# Mutating a minibinder against 2,5-diketo-D-gluconate reductase B

The surface covered by this binder lies on 2,5-diketo-D-gluconate reductase B from Halobacteria. It is mostly helical, with alanines, a leucine and a tryptophan set among charged side chains. The binder, 92 residues long, meets it with its second and third helices.

Target: MSLDLPDIGFGTSGAKGHECADAVWTALDAGYRLVDTAQMYDNEPAVGAGIRLSEVAREDIVLASKILPDNLGYEDAKRSSEESLERLGVAESRSDSSASQNASRSGDVDAVDLLYVHWPTGAYDPEESLRALQELHEEGVARNVGVSNFTPELLDEAREILDIDIAAHQVECHPLFPQDELRAYADEHGHTLVGYCPLGQGEIFDTPELREVAERHDTTVAAVCIAWAVEKGVVPIPQSTDADHIRANREATDLELTEEDVATIDGIEDEERLIDPDAAAWNQ

Starting binder: MREEEEELRELIREAMRELAREAEEQEGTDKRAEAKAFRRAAIILAVDLAEFVLEGRRGRGEDDEDDETEIMSFVFDEVEELVEELEEEILR

Predicted starting complex, target first:
């Protein structure tokens, strides 16, 4: 069954405690319906709290988390994913007693909608890790599975091992790192590319081409970056704890870029990969 | 255990009523704005209180993953019930 991701999601990297919960709540109130977290972010209870106390029903939210690299061995992947579900799922309302009694109606209330391999590093072993991920799917812990920070070769290998589809591939993606190869791969194989750091952490805002397009539309470079990702068929997941930025980023999906705008942005020759740890697959 | 839960429940109830009063003072002529401000403050309270209780247990060497999950669930359950109750009063 194919996962249908919204045009934009809400990233939670770097947010913790009540600031994270408030940001998640604010994003849902603003119209986001994809919330992205990870074991590595150390914020899953706060994310769960923001969702639980939201007026948006859990079944209307796509909730994604990620297995920490050191937890990618077979037993650890299974155990730590159940623990993630507990951190996220314990925050679900107990006043809705029908949720646990009617799990079949809303799918699996004690499930994430999307569970990723976060990095193919650490304890990652293709055979052990991907079989664990597949079993988590078969057991109803994860309604869909994905991978993050993979290369085409690693994606090919994963497709040979998995008996189920990869629903999403999450990588850094923005106008100065457009992922032409991985976008083409995703189109060919029918999965969604999810783009982290879609605003280049603000580092790319002085780029002349981006400012030119922003001026044409009387808007911000941030809005242009988000609209560009959406135009490319990428689901951006911007992060913010500032309510005005959260709302502005959500509204940015309404910006329609012209063919001239896209050509201007795609003409940028400079590339800048911002998240580049030595252990990353592309550095091997 | 039960005594700690009863003390915590009363702390939560008192704090939640104070949050409702503060939301009324800040937003008082727009009932939907008042309800939103209250719910937002309640989220902050729930997370802060759960973290406060867990920090106190860690300081006493009582940290246990199952206990942490139970404490979070208890706090969130209580806050959510009160949000539903007090928010209805705000909107009335």
């Amino acid at each position: 069954m194919s996962l249908d991701l919204p045009d934009i999601g809400f990233g939670t990297s770097g947010a913790k405690g009540h600031e994270c919960a408030d940001a998640v709540w604010t994003a849902l109130d603003a119209g986001y319906r994809l919330v992205d977290t990870a074991q590595m972010y150390d914020n899953e209870p706060a994310v769960g709290a923001g969702i639980r106390l939201s007026e948006v029903a859990r079944e209307d939210i796509v909730l994604a988390s990620k297995i920490l690299p050191d937890n990618l061995g077979y037993e650890d992947a299974k155990r730590s994913s159940e623990e993630s579900l507990e951190r996220l799922g314990v925050a679900e309302s107990r006043s809705d007693s029908s949720a646990s009694q009617n799990a079949s109606r809303s799918g699996d209330v004690d499930a994430v909608d999307l569970l990723y391999v976060h990095w193919p590093t650490g304890a990652y072993d293709p055979e052990e890790s991907l079989r664990a991920l597949q079993e988590l799917h078969e057991e109803g812990v994860a309604r869909n599975v994905g991978v993050s920070n993979f290369t085409p070769e690693l994606l090919d290998e994963a497709r040979e091992i998995l008996d189920i589809d990869i629903a999403a591939h999450q990588v850094e993606c923005h106008p100065l790192f457009p992922q032409d190869e991985l976008r083409a791969y995703a189109d060919e194989h029918g999965h969604t590319l999810v783009g982290y750091c879609p605003l280049g952490q603000g580092e790319i805002f002085d780029t002349p081409e981006l400012r030119e397009v922003a001026e044409r539309h009387d808007t911000t470079v941030a809005a242009v970056c988000i609209a560009w990702a959406v135009e490319k068929g990428v689901v951006p997941i911007p992060q913010s704890t500032d309510a005005d930025h959260i709302r502005a980023n959500r509204e940015a999906t309404d910006l329609e870029l012209t063919e001239e705008d896209v050509a201007t942005i795609d003409g940028i020759e400079d590339e800048e990969r911002l998240i580049d740890p030595d252990a990353a697959a592309w550095n091997q | 255990m039960r005594e700690e839960e009863e003390e915590l429940r009363e702390l939560i109830r008192e704090a939640m009523r104070e949050l409702a009063r503060e939301a009324e003072e800040q937003e008082g002529t727009d009932k939907r704005a008042e309800a939103k401000a209250f719910r937002r403050a309640a989220i902050i309270l729930a997370v802060d209180l759960a973290e406060f209780v867990l920090e106190g247990r860690r300081g006493r060497g009582e940290d246990d993953e199952d206990d942490e999950t139970e404490i979070m669930s208890f706090v969130f359950d209580e806050v959510e019930e009160l949000v539903e109750e007090l928010e209805e009063e705000i909107l009335r």

All structures and binding outcomes here are computed predictions, and none comes from an experiment. Every mutation is in the binder, and each mutant is compared with its parent, the best design up to that point.

## Arg39Lys/Glu80Lys

Binder Arg39 rests against target Trp25 and Glu55 and hydrogen-bonds to the Leu53 backbone. Binder Glu80 forms a salt bridge with target Arg52 and lies against Leu53. In the prediction, changing both to lysine appears strongly detrimental to binding.

Lys39 only grazes the target, Lys80 puts a positive charge against Arg52, and binder Asp77 loses its own bridge to that arginine. These losses probably matter, but the blame cannot be divided between the mutations.

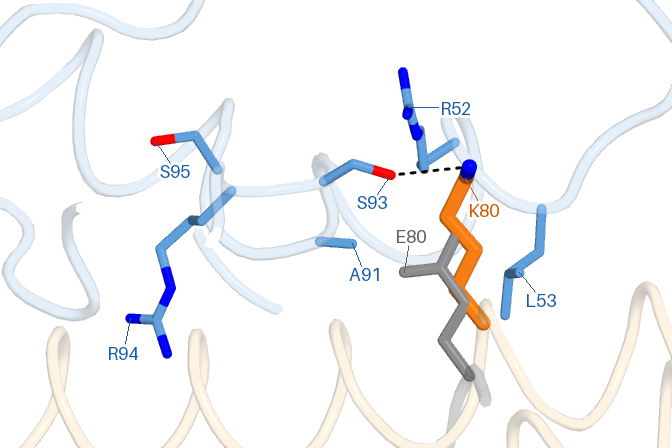
Glu80Lys near target Arg52 and Leu53, with the old side chain in gray, the new one in orange and target residues in blue. Dashes in these pictures mark polar contacts in a single prediction; the description keeps to bonds found in a majority of the models.

## Arg40Lys/Glu65Gln

Binder Arg40 forms a salt bridge with target Asp22, while Glu65, in a binder loop, sits near the like-charged target Glu83. What this pair does to predicted binding is reduce it.

Lys40 keeps the bridge and touches target Trp25, and Gln65 removes the charge clash, so the contacts do not explain the decline.

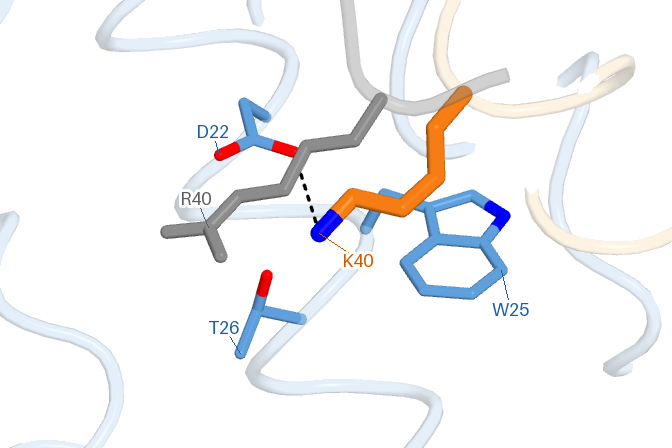
Arg40Lys beside target Asp22, Trp25 and Thr26.

## Ile43Val

Binder Ile43, on the second helix, sits against a hydrophobic patch formed by target Ala21, Trp25 and Leu53. Versus the parent, the valine mutant is predicted to bind far better.

Val43 touches the same three residues. Binder Ile44 now also reaches target Asp22, and binder Glu65 is no longer near target Glu83. Valine's shape may let the helix settle differently, though the contacts hardly account for so large a gain. Ile43Val becomes the parent.

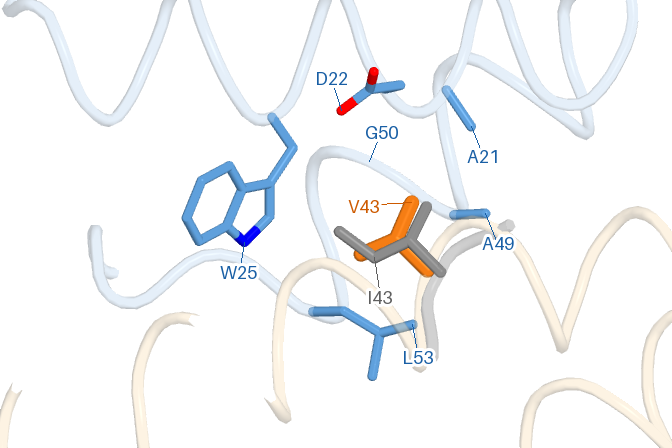
Ile43Val among target Ala21, Trp25 and Leu53.

## Glu80Gly

Glycine removes the third-helix side chain that pairs with target Arg52 and covers Leu53. Predicted binding by this mutant trails far behind the parent's.

Gly80 has no salt bridge and scarcely meets Leu53. Lost packing is a likely cause, and glycine's flexibility may also destabilize the helix.

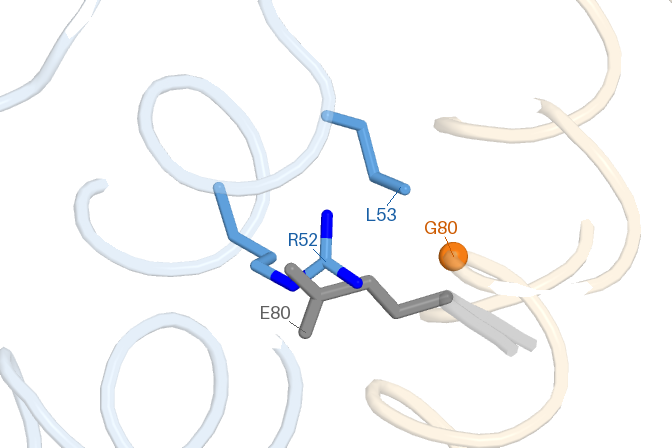
Glu80Gly next to target Arg52 and Leu53.

## Ile44Glu/Phe76Tyr

Binder Ile44 contacts target His18 and Asp22, and binder Phe76 lies on target Ala49. The computed result is a large regression from the parent.

The mutant cannot be placed reliably on the target, so there are no new contacts to interpret. A carboxylate near Asp22 could be repelled, or the tyrosine hydroxyl could fit poorly, but neither change is tested alone.

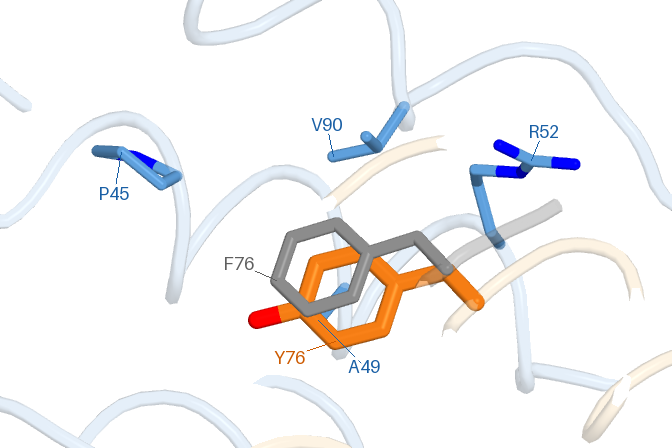
Phe76Tyr with target Pro45, Ala49 and Arg52.

## Val79Trp

Binder Val79, on the third helix, touches target Leu53. Tryptophan here appears highly detrimental to modelled binding.

Again, no dependable arrangement of the complex emerges. The indole ring is plausibly too large for the space that valine fills.

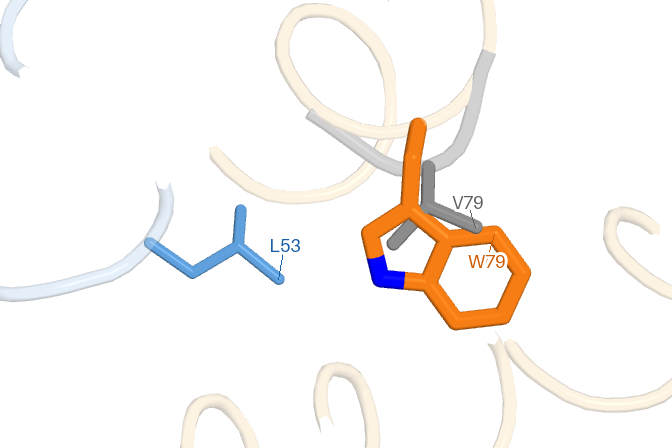
Val79Trp beside target Leu53.

## Thr69Tyr

Binder Thr69 only brushes target Glu86. What tyrosine does to predicted binding is essentially nothing.

The ring does settle against Glu86, but covering a charged surface residue probably earns little. The parent keeps its threonine.

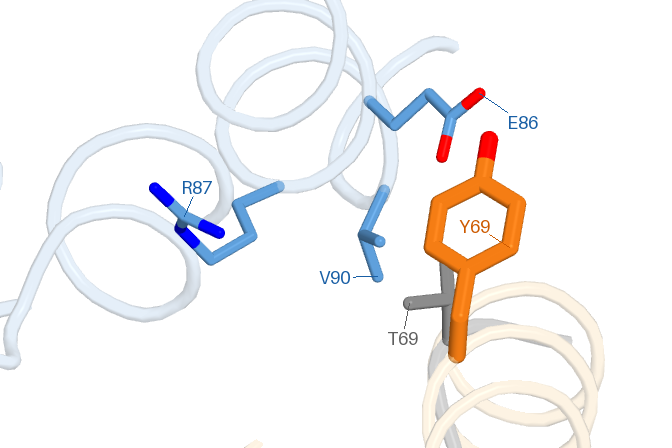
Thr69Tyr near target Glu86, Arg87 and Val90.

## Lys36Ile

Binder Lys36 lies along target Trp25 and forms a salt bridge with Asp29. Versus the parent, the isoleucine mutant is expected to bind far worse.

Ile36 loses the bridge and hardly reaches Trp25, and binder Glu65 returns to the vicinity of target Glu83. Lysine seems suited here because it does two jobs: its hydrocarbon stem covers the ring while its charged tip meets the aspartate.

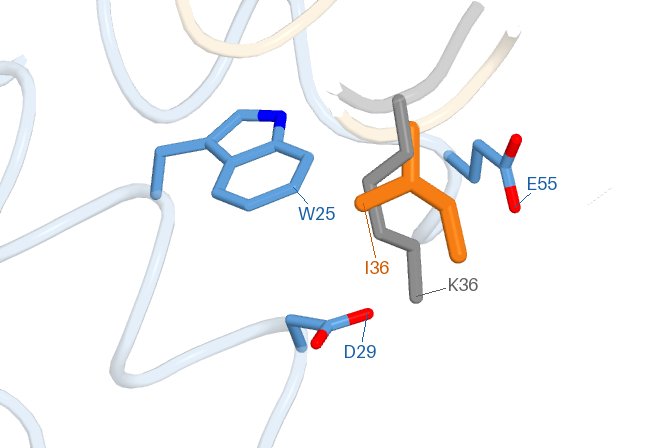
Lys36Ile with target Trp25, Asp29 and Glu55.

## Met72Tyr/Phe76Val

On the binder's third helix, Met72 touches target Pro45 and Phe76 touches target Ala49. Predicted binding by the double mutant surpasses that of the parent.

Tyr72 stays on Pro45, Val76 lies against target Arg52, and binder Glu68 gains a contact with Pro45. Aromatic rings often pack well on proline, and a smaller residue one turn away may ease the fit, but neither mutation can be credited separately. Both join Ile43Val in the new parent.

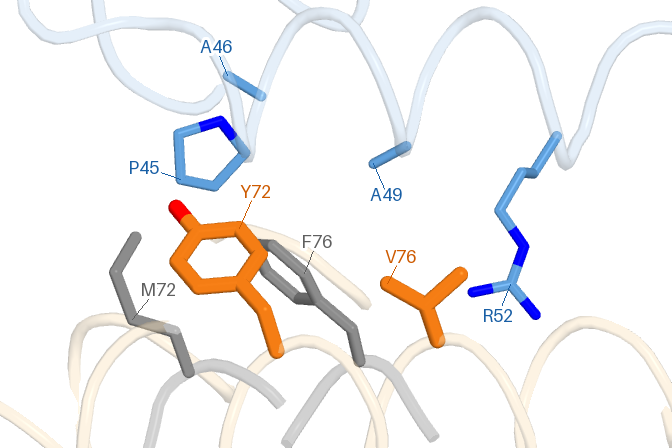
Met72Tyr and Phe76Val facing target Pro45, Ala46, Ala49 and Arg52.

## Asp77Ser

Binder Asp77, like Glu80, forms a salt bridge with target Arg52. With serine in its place, the prediction shows no real change from the parent.

Ser77 hydrogen-bonds to the same arginine, which suggests that a neutral polar partner suffices. The parent retains Asp77.

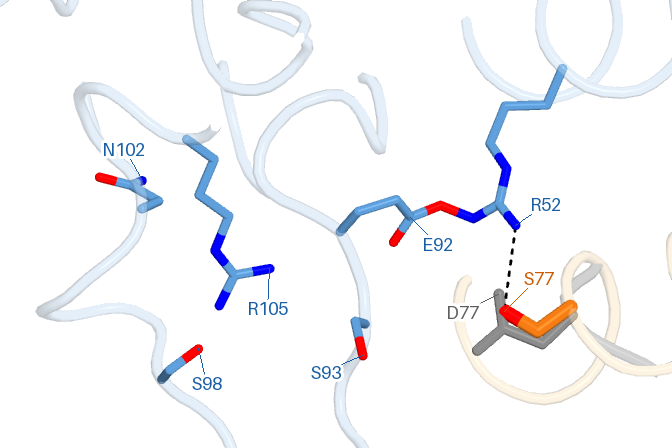
Asp77Ser near target Arg52 and Arg105.

## Glu68Lys

Binder Glu68 rests against target Pro45. Reversing its charge appears inconsequential for predicted binding.

Lys68 trades that contact for a salt bridge with target Asp42. The two interactions may be of similar value, and the mutation is not kept.

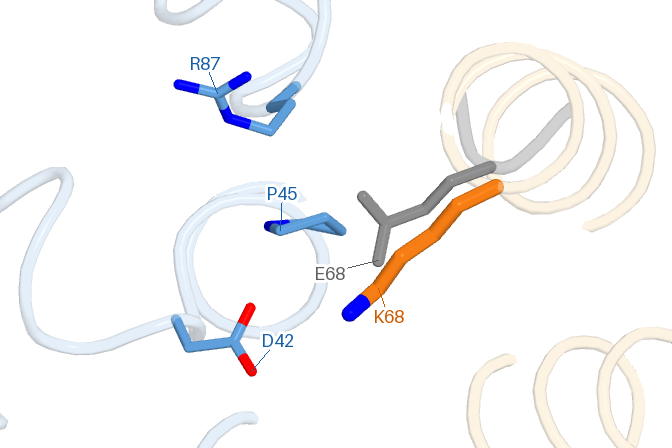
Glu68Lys with target Asp42, Pro45 and Arg87.

## Glu7Arg

Glu7 sits on the binder's first helix and has no consistent contact with the target. Arginine here does essentially nothing to computed binding.

Arg7 makes no lasting contact either, so the position is probably too remote to matter. The parent stands.

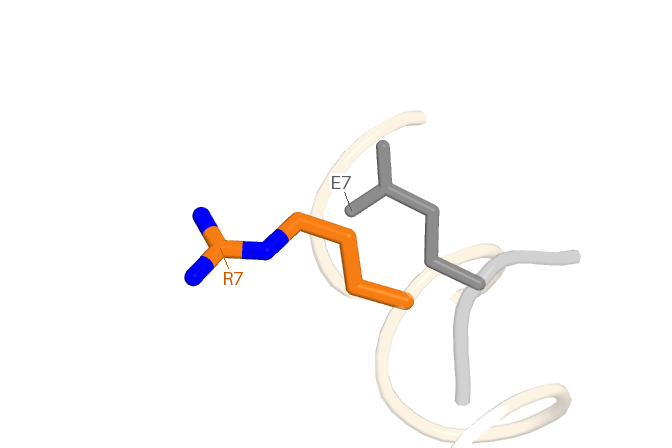
Glu7Arg, with no target residue close enough to be drawn.

## Ser73Asn/Asp77Asn

Binder Ser73 has no stable partner on the target, whereas Asp77 pairs with target Arg52. The double asparagine mutant is predicted to bind about as well as the parent.

Asn73 hydrogen-bonds to the backbone of target Glu86, and Asn77 to Arg52. Binder Thr69 gains target Arg87, while binder Glu68 leaves Pro45. Position 77 again seems to manage without a charge. Neither mutation is carried forward.

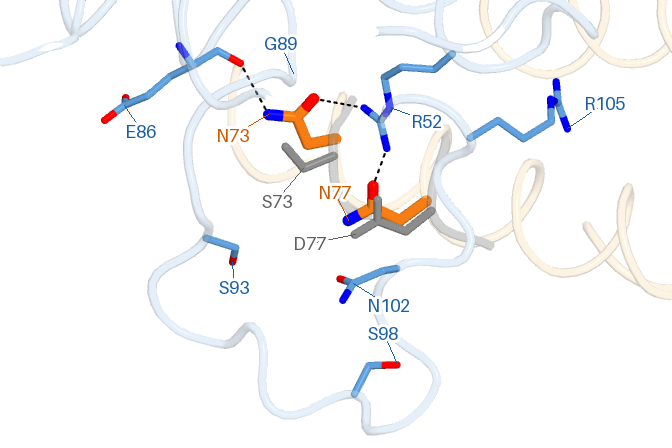
Ser73Asn and Asp77Asn near target Arg52 and Glu86.

## Ala35Val

Ala35, on the binder's second helix, makes no regular contact with the target. Modelled binding by the valine mutant resembles that of the parent.

Val35 just skims target Glu55, presumably too lightly to count, and alanine stays.

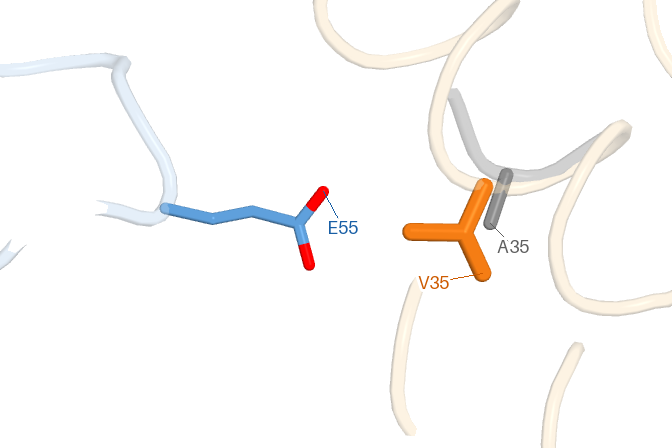
Ala35Val near target Glu55.

## Val43Leu/Glu80Arg

Binder Val43 sits on target Ala21, Trp25 and Leu53, and binder Glu80 meets target Arg52 and Leu53. The predicted result is no appreciable change from the parent.

Leu43 extends its contacts to target Ala49 and Gly50, while binder Arg39 loses its packing on Trp25. Arg80 approaches the like charges of target Arg52 and Arg105. However, it also packs against Arg52 and Leu53, hydrogen-bonds to the backbones of Arg52 and Ser106, and forms a salt bridge with Asp108. Gains and losses may cancel, and the pair is not adopted.

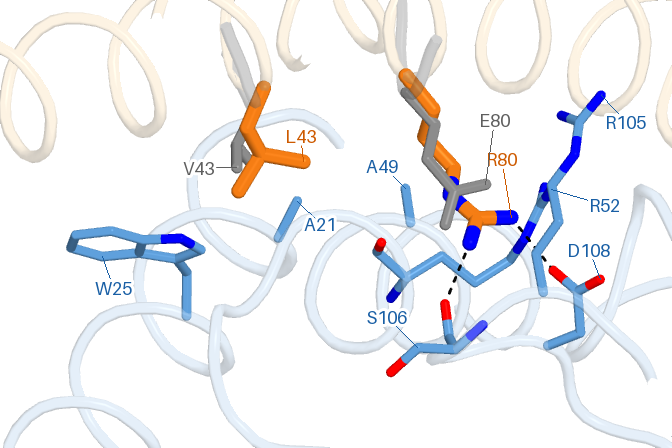
Val43Leu and Glu80Arg with target Ala21, Trp25, Ala49, Arg52, Arg105, Ser106 and Asp108.

## Glu80Arg

Here arginine alone replaces the glutamate that contacts target Arg52 and Leu53. The swap appears inconsequential for predicted binding, and Glu80 remains.

Despite the like charge, Arg80 hydrogen-bonds to the Arg52 backbone and still covers Leu53. Glycine and lysine both lacked that leucine packing, so it may matter more than the sign of the charge. This result also implies that Leu43 is tolerated. Since isoleucine fared much worse than valine, shape probably matters more than size at position 43.

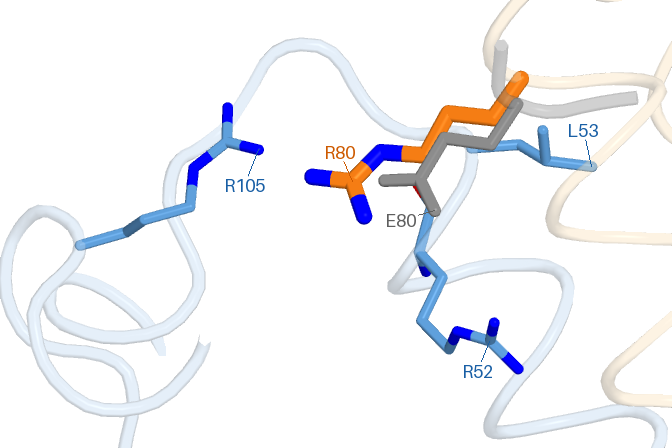
Glu80Arg beside target Arg52, Leu53 and Arg105.

## Val43Met/Val47Gln

Binder Val43 occupies the patch around target Trp25, and Val47, one turn along, touches target Gly17 and His18. What this pair does to predicted binding is reduce it sharply.

Met43 adds a contact with target Asp22, and Gln47 shifts to His18 and Ala21. Binder Arg39 loses its packing on Trp25, and binder Ile44 loses both His18 and Asp22. The longer side chains may displace the second helix, though either could be responsible.

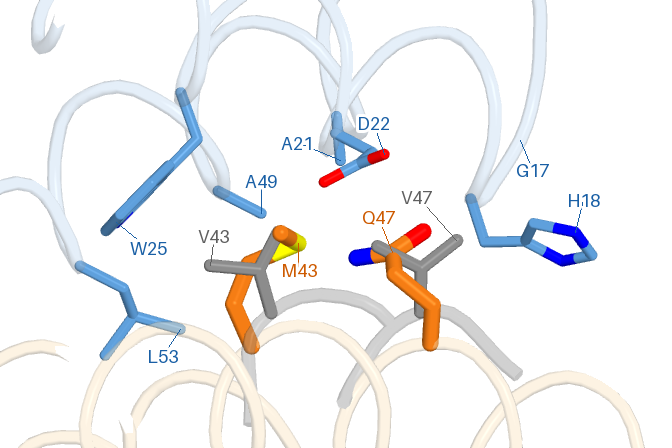
Val43Met and Val47Gln with target Gly17, His18, Ala21, Asp22, Trp25 and Leu53.

## The resulting design

The best design overall is Ile43Val/Met72Tyr/Phe76Val. It is predicted to bind far better than the starting binder, and its interface is modelled with confidence.

Final binder: MREEEEELRELIREAMRELAREAEEQEGTDKRAEAKAFRRAAVILAVDLAEFVLEGRRGRGEDDEDDETEIYSFVVDEVEELVEELEEEILR

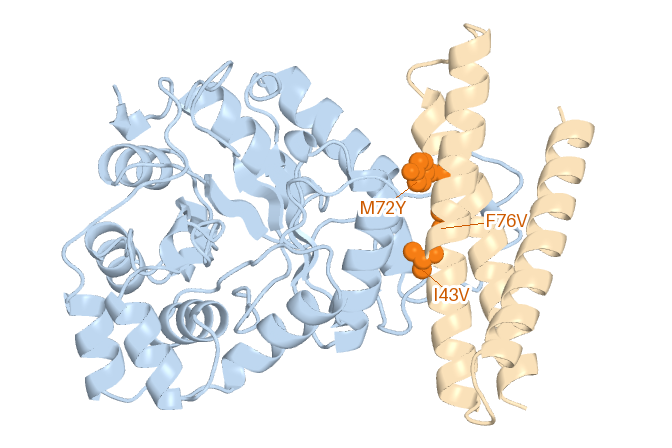
The final complex, with the target in pale blue, the binder in pale orange and the side chains that differ from the start as orange spheres.

## What this target wants from a binder

The predictions favor a close hydrophobic fit against target Ala21, Trp25 and Leu53. Valine suits binder position 43 much better than isoleucine, and leucine seems tolerated. Binder Val79 adjoins the same patch, where tryptophan should be avoided. Near target Pro45 and Arg52, the favored combination is Tyr72 with Val76.

Around that patch, the predictions favor long side chains that combine packing with a polar interaction. Binder Lys36 spans target Trp25 and Asp29, and glutamate or arginine at position 80 spans target Arg52 and Leu53. Isoleucine at 36 and glycine at 80 are strongly disfavored.

Binder Arg39 and Arg40, which pair with target Glu55 and Asp22, are worth keeping, as are Ile44 and Val47 against target His18. That advice is less certain, because each was changed only in a double mutant.

Binder position 77 accepts aspartate, serine or asparagine as a partner for target Arg52. The changes tried at binder positions 7, 35, 68, 69 and 73 make little predicted difference, even where they add a contact.